The target is a carboxylesterase from Asteroideae, possibly just one domain of it.

Target sequence: MDPSHDHIIKEIPGLIRLYKNDCYQKLGGTDTVPASTDPTIGVQSKDVVISPDTPLSARLYILKTANSNLRKLPLLVFYHGGAFIIDTAASPICHNILNLVASESNVVIVSVDYRTAPDHPVPTCFQDPWDAIKWVALHATGNGPEPWLN

Starting minibinder sequence: SPPFEFAFVYRERGSVQPAPTREQLRRVLRVLRRHLGDRVRLYRLRFPRDLSEFSIANEVGAEEITL

The predicted pose of the binder on its target:
């Protein structure tokens, strides 16, 4: 927290507050929940690293109760909202929605944890999603680094 | 705030991730409309197309699916 709130330069409600000394405070979208196995709906999620040097990661979702040995499920890539400032792939709203989508539509989901502003200025939030698509493409032959996508 | 973006990502040949069938597509659309309403965009993206921009709607070969 910036030690002096009297030096607020700018505030966008619900998103971010900027202080005179280049500090900031995100005003929402900072809560996280862990990846999970949900026995009620049968969806399993896990966090994976796409690029360790960036870093870039994703949360994967799969419906385990729909015969997980079948590798012929469509792949759905997801990018969270939040104006490129708030939320992450671990945000509760994203996690809850994607559990429901995976459960109700029986697709494999890749939720990209792209880097956000202000620590990562635009165009990082546009470049990371493209790098995630390239990583997905590595799995097209069944020999990619992530078994859930093979 | 920008909408949530989803993309089916597949390759027509040689891929273990198939294109969605019409029924799978209809099911996904119904689920997305129910839970996200107007806050969602859904796309179809076929490999091996090279994506040069972040927005899937701006990539050559990306096709928005109307909700």
């Amino acid at each position: 927290m910036d030690p002096s709130h009297d030096h607020i330069i700018k505030e966008i409600p619900g998103l971010i507050r900027l202080y005179k000394n280049d500090c900031y405070q995100k005003l929402g979208g900072t809560d996280t929940v862990p990846a999970s196995t949900d026995p009620t709906i049968g969806v399993q999620s896990k966090d994976v690293v796409i690029s360790p040097d960036t870093p870039l990661s994703a949360r994967l979702y799969i419906l385990k109760t729909a015969n997980s040995n079948l590798r012929k499920l469509p792949l759905l890539v997801f990018y969270h909202g939040g104006a490129f400032i708030i939320d992450t792939a671990a945000s509760p709203i994203c996690h809850n929605i994607l559990n429901l989508v995976a459960s109700e539509s029986n697709v494999v989901i890749v939720s990209v944890d792209y880097r956000t502003a202000p620590d990562h200025p635009v165009p990082t939030c546009f470049q990371d999603p493209w790098d995630a698509i390239k990583w997905v493409a590595l799995h097209a032959t069944g020999n990619g680094p992530e078994p859930w996508l093979n | 705030s920008p909408p949530f973006e989803f993309a089916f990502v597949y390759r027509e040949r040689g891929s273990v991730q198939p294109a969605p069938t019409r029924e799978q597509l209809r099911r996904v659309l119904r689920v997305l409309r129910r839970h996200l309403g107007d806050r969602v965009r859904l796309y179809r993206l076929r490999f091996p197309r090279d994506l040069s921009e972040f927005s899937i709607a701006n990539e050559v070969g990306a096709e928005e699916i109307t909700l």

The structures and binding effects described here, however plausible, are computed predictions and have not been measured.

The first step is F4Y/R27F/F47D/R49H, and its predicted affinity trails far behind that of the starting design, which remains the parent. In the parent, binder Phe4 lies against target Phe78, His80 and Gly81, binder Arg27 hydrogen-bonds to the backbone of target Glu104, and binder Phe47 covers target Val136 and Ala137. The variant cannot be placed reliably. A carboxylate facing that last, nonpolar patch is a plausible cause, though any of the four substitutions could contribute.

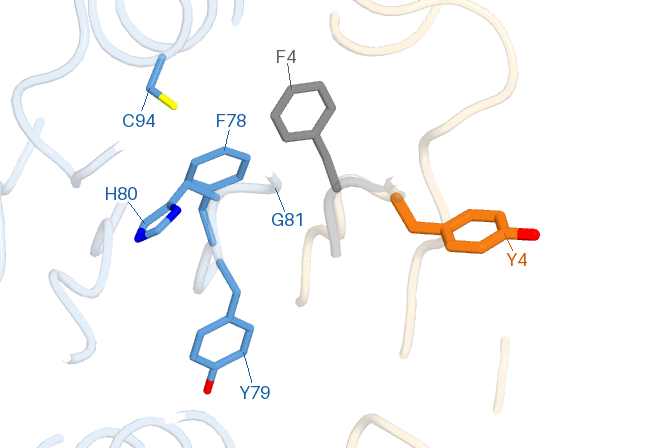
F4Y, overlaid on the parent's pose near target Phe78, His80 and Gly81, with the old side chain gray, the new one orange and target residues blue. The close-ups each come from a single predicted structure, whose polar contacts are dashed; the text follows the consensus of the predictions, so the two can differ.

With A7Y/V31S, predicted affinity goes up. Binder residue 7 keeps its backbone hydrogen bond to target Val77, and its new ring reaches target Tyr79. On the binder's first helix, Ser31 trades valine's packing against target Val101 for a hydrogen bond to target Glu104. Either the aromatic contact or the polar partner for the carboxylate could explain the gain, and both substitutions are carried forward.

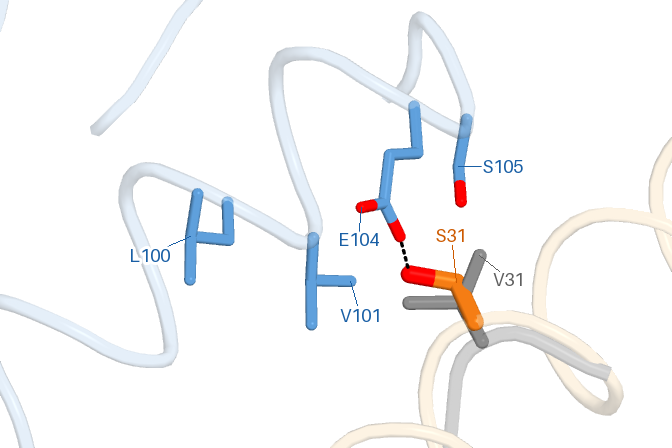
V31S beside target Leu100, Val101, Glu104 and Ser105.

One would expect the next variant, Q17W/E53R/S55T/E59F, to bind more tightly than this parent. Binder Gln17 reached target Leu75 and Leu149; the indole keeps both and adds Val136, His139 and Ala140. Binder Glu59 had no lasting contact, whereas Phe59 settles among target Tyr79, Pro129, Trp130 and Ile133. The binder's Arg53 and Thr55 make little or no contact, so the benefit probably comes from the two aromatics burying nonpolar surface. All four pass into the new parent.

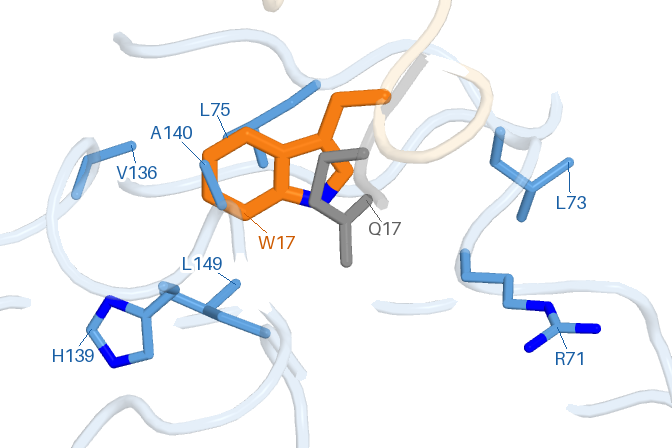
Q17W among target Leu75, Val136, His139, Ala140 and Leu149.

The modelled affinity conferred by V28Q/L45I falls far short of the parent's. Binder Val28 only grazes target Leu76, Ser105 and Val107, while Leu45, on the binder's second strand, rests on target Ile133. The variant has no trustworthy pose, so we can only guess that a polar amide at 28 or a β-branched side chain at 45 fits these largely nonpolar surroundings poorly.

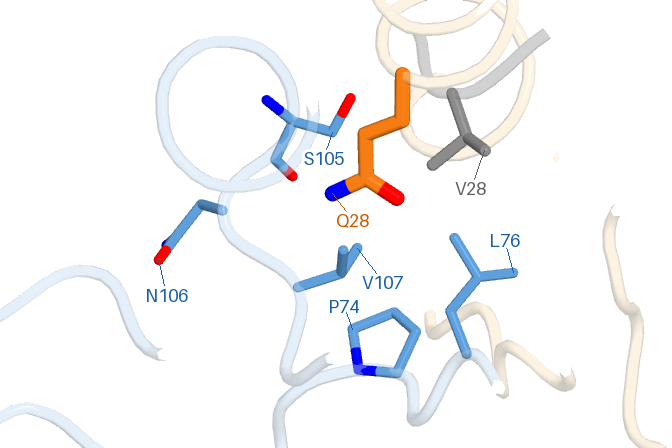
V28Q, overlaid on the parent's pose near target Leu76, Ser105 and Val107.

Predicted affinity for F4L/F6E/R27Q/F47Y drops steeply. Binder Phe6 sat against target Leu76, Phe78 and Leu98, and glutamate gives up all three. The backbone hydrogen bonds from binder Glu5 and Tyr7 to the target's strand also go, and residues 4 and 47 make only glancing contact. Charge at a hydrophobic site may well be what disrupts the strand pairing.

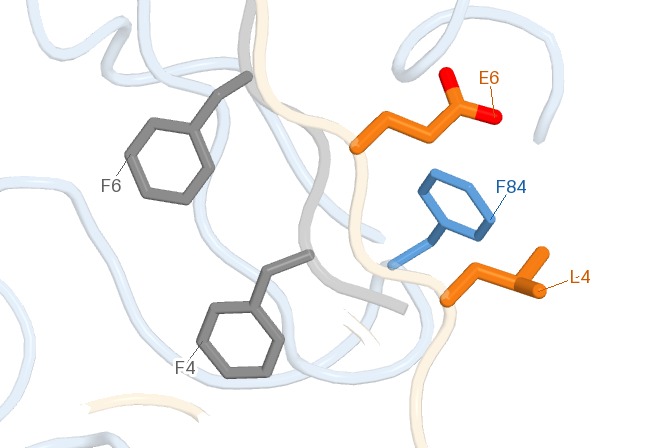
F6E and F4L near target Phe84, with the parent overlaid on the variant's pose.

F4K/F54Y would be expected to bind more weakly than the parent. Binder Lys4 finds no stable partner where phenylalanine met target Phe78 and Gly81, while binder Tyr54 preserves the contacts with target Trp130 and Ile133. That points toward position 4, although a cost from the added hydroxyl cannot be excluded.

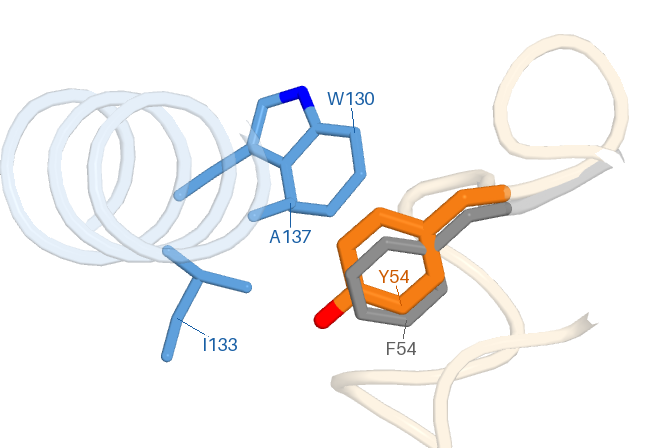
F54Y beside target Trp130, Ile133 and Ala137.

The computed affinity of Y7F/R34E/L42M/F54M lies far below the parent's. Binder Phe7 makes the same contacts as tyrosine, and Leu42 was only marginally at the interface. Reversing the charge at binder position 34, however, removes a salt bridge to target Glu104 and may repel it; binder Ser31 and His35 lose contacts with that glutamate too. Binder Met54 also exchanges target Ile133 for Lys134, so the damage may be shared.

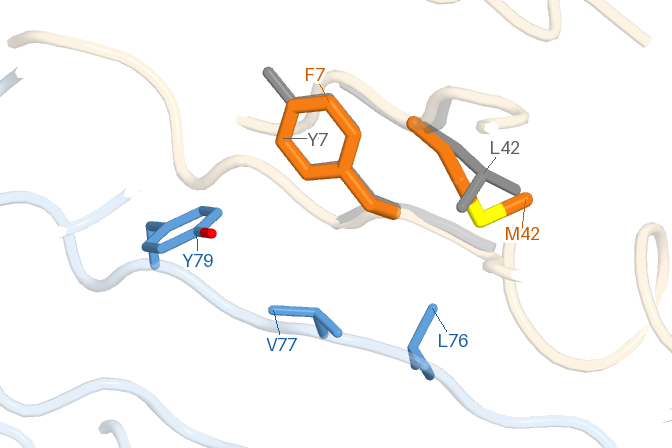
Y7F and L42M with target Leu76, Val77 and Tyr79.

For P18L/I56V, predicted affinity goes down sharply. Binder Pro18 lay against target Lys72, whereas leucine merely brushes target Leu75, and shortening binder Ile56 takes it off target Trp130. Proline may also hold its loop in a useful shape, since these few lost contacts hardly account for so large a fall.

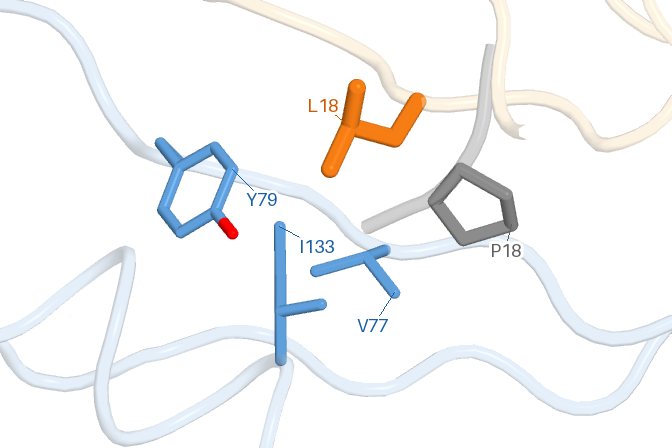
P18L, with the parent overlaid on the variant's pose and target Val77, Tyr79 and Ile133 drawn.

One would expect F6W/Y7E/V16A/S31I to hold the target less tightly than the parent does. Binder Trp6 retains target Phe78 but loses Leu76 and Leu98, suggesting that the site suits the smaller ring. Binder Glu7 keeps its backbone bond without the packing on target Tyr79. Binder Ile31 spreads over target Leu100, Val101 and Glu104, at the price of serine's hydrogen bond.

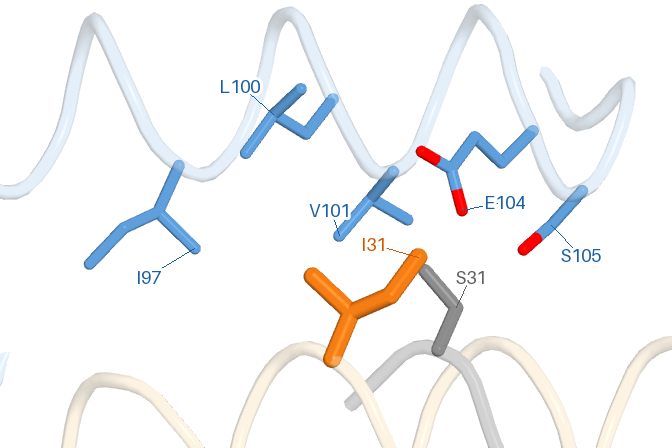
S31I near target Ile97, Leu100, Val101 and Glu104.

The affinity predicted for V9D/P20S/L45M/F59Q trails the parent's by a wide margin, and no dependable pose emerges. In the parent, binder Val9 touches target Val77, binder Pro20 touches target Pro74, and binder Leu45 and Phe59 converge on target Ile133. Three of these four nonpolar side chains become polar or charged, which presumably weakens several patches at once.

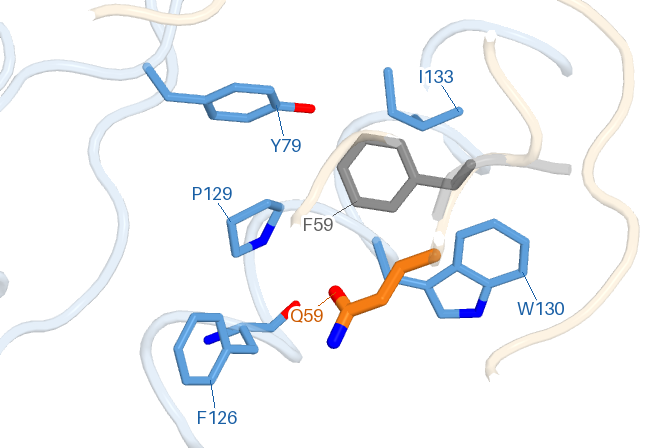
F59Q with target Tyr79, Pro129, Trp130 and Ile133.

Computed affinity for F4H/W17G/H35Y/T55S goes down. Binder His4 and Tyr35 both pack and hydrogen-bond with the target, and Ser55 stays peripheral. Glycine at binder position 17, though, gives up the indole's contacts with target Val136, His139, Ala140 and Leu149. This seems the likeliest cost, and new hydrogen bonds from binder Ser15 do not rescue the variant.

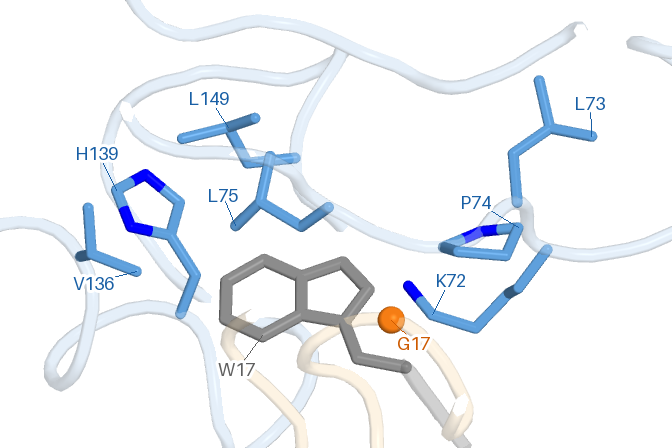
W17G near target Leu75, Val136, His139 and Leu149.

L45Y/I56M is expected to bind more weakly than the parent. Binder Met56 still meets target Trp130, but Tyr45 only skims target Ile133, against which leucine was well seated. The larger, more polar ring appears to be a poorer match there.

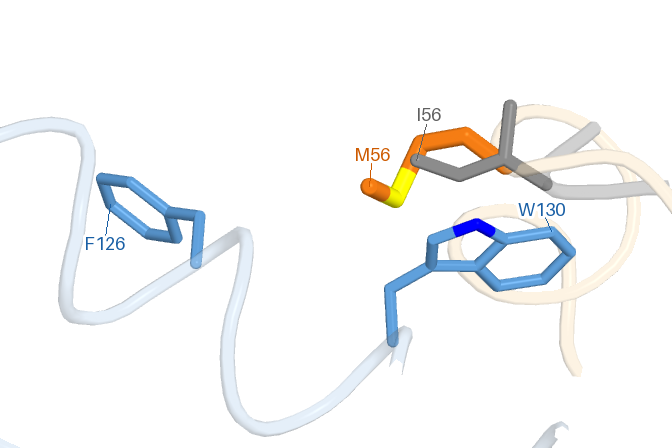
I56M beside target Phe126 and Trp130.

The modelled affinity conferred by F6Q/L32Y/L45Q/F54V is far lower than the parent's. The binder shifts on the target, and its Glu5 loses the backbone bond to target Tyr79. Both new glutamines make only faint contact, and binder Val54 no longer reaches target Ile133. Binder Tyr32 now meets target Phe78 and Ile97, so its bulk may combine with the lost hydrophobic anchors to displace the binder.

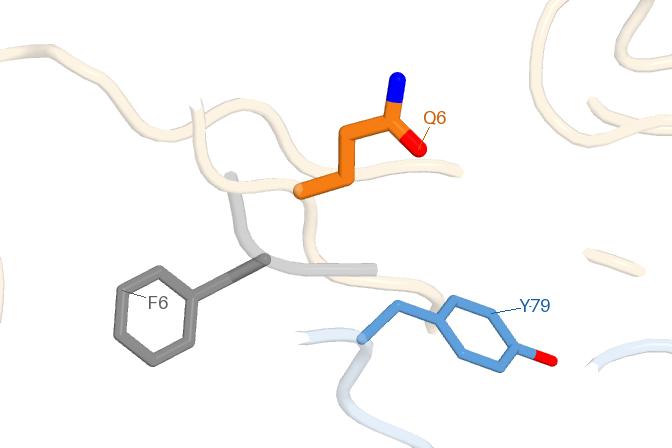
F6Q near target Tyr79, with the parent overlaid on the variant's pose.

Predicted affinity for Q24F/H35V declines. Binder Phe24 keeps target Pro74 and adds Ser105 and Val107. Binder Val35 reaches only target Ile97, giving up histidine's packing against target Leu100 and Glu104 and its hydrogen bond to the latter. The binder's Pro20, Arg27 and Ser31 also lose contacts, hinting that the helix sits less comfortably.

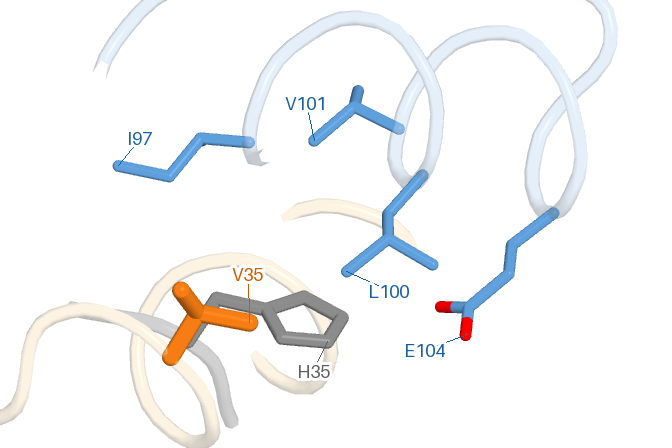
H35V with target Ile97, Leu100, Val101 and Glu104.

One would expect P2S/F4E/P18E/S31I to bind about as tightly as the parent, which is retained. Binder Ser2 and Glu4 hydrogen-bond to the backbone of the target's Gly81 to Ala83 loop, and binder Glu18 gains a backbone bond with target Leu73. Binder Ile31 again covers target Leu100 and Val101, but binder residues 31, 34 and 35 all lose their polar links to target Glu104. Gains and losses seem to cancel.

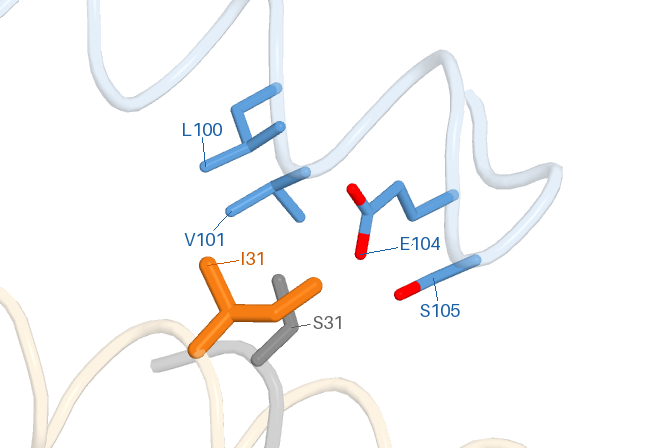
S31I facing target Leu100, Val101, Glu104 and Ser105.

The computed affinity of P2S/Y7V trails that of the parent. This time binder Ser2 only brushes the target's loop, without the hydrogen bonds. Binder Val7 preserves the backbone bond to target Val77 but loses Tyr79, consistent with a ring being useful at this position.

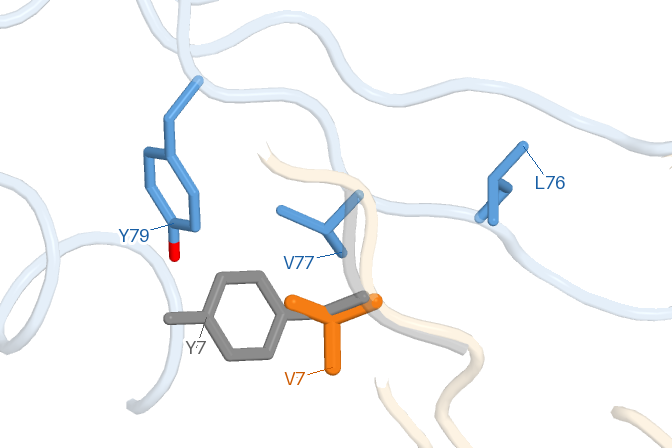
Y7V alongside target Leu76, Val77 and Tyr79.

With F8Q/V28F, predicted affinity falls. Binder Gln8 holds on to target Leu76 but loses Pro74, and neighbouring binder Val9 comes off target Val77. Binder Phe28 makes fuller contact with target Leu76 and Ser105 than valine did, but this apparently cannot make up for looser packing along the strand.

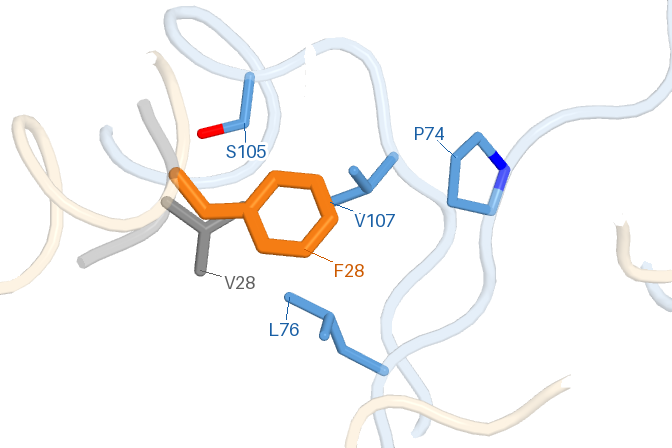
V28F near target Pro74, Leu76, Ser105 and Val107.

V9F/P18W/V28I/L45K would be expected to bind far more weakly than the parent. Binder Phe9 reaches target Ile133 but lacks valine's backbone bond to target Leu75. Binder Ile28 meets target Ser105 and Val107, while Trp18 and Lys45 make no lasting contact. Disturbed strand pairing and a charge in place of Leu45 are both reasonable suspects.

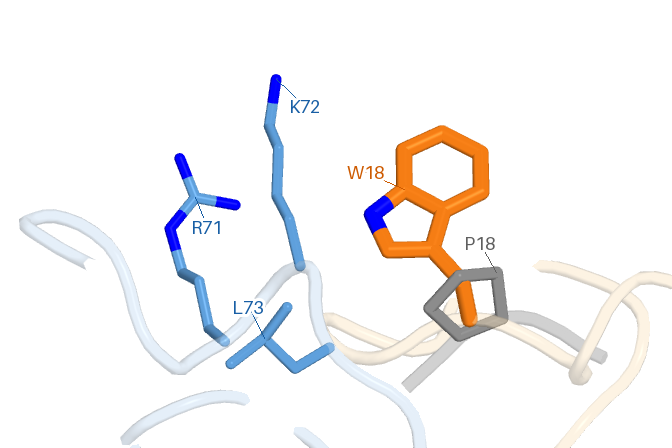
P18W with target Arg71, Lys72 and Leu73.

The predicted affinity conferred by A19P/L32A exceeds the parent's, and both substitutions are kept. Their own contacts do not explain it: binder Pro19 just grazes target Pro74, and binder Ala32 touches target Val101 less than leucine did. Elsewhere, binder Phe8, Arg11 and Val16 gain target Val107, Thr141 and Gly142 respectively, while some contacts with target Glu104 go. Proline may stiffen the loop, or alanine may let the helix settle differently.

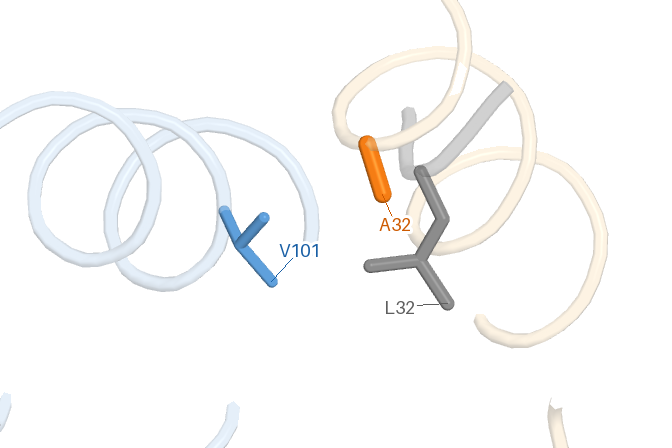
L32A next to target Val101.

This variant is the best design overall. It carries A7Y/Q17W/A19P/V31S/L32A/E53R/S55T/E59F, has a confidently modelled interface, and is predicted to bind far better than the starting design.

Final sequence: SPPFEFYFVYRERGSVWPPPTREQLRRVLRSARRHLGDRVRLYRLRFPRDLSRFTIANFVGAEEITL

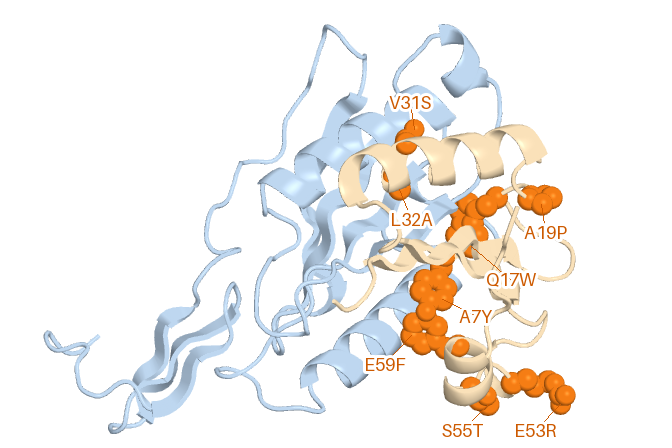
The whole final complex, with the target pale blue, the binder pale orange and the side chains that differ from the start as orange spheres.

The predictions favor a binder that pairs a strand with target Leu75 to Tyr79, through the backbone of binder residues 5, 7 and 9, and covers the nonpolar surface on either side. On that binder strand they favor phenylalanine at 6 and 8, an aromatic at 7 and valine at 9. They also favor large aromatics at binder position 17, against target Leu75, Val136 and Ala140, and at 59, against target Tyr79, Trp130 and Ile133, supported by the binder's hydrophobic Leu45, Phe47, Phe54 and Ile56. Target Glu104 is well served by polar partners such as binder Ser31 and Arg34, and proline at binder position 19 together with alanine at 32 seems to help indirectly.

The predictions disfavor variants that put polar or charged side chains at binder positions 6, 8, 9, 45, 47 or 59, remove the ring at 7 or 17, or place an acid at 34. Every variant that replaces binder Phe6 or Leu45 fares worse, even with another hydrophobic residue, whereas positions 2, 4 and 18 accept polar residues in one combination that forms new hydrogen bonds to the target's backbone. Since no substitution is tested alone, these preferences for individual positions remain inferences.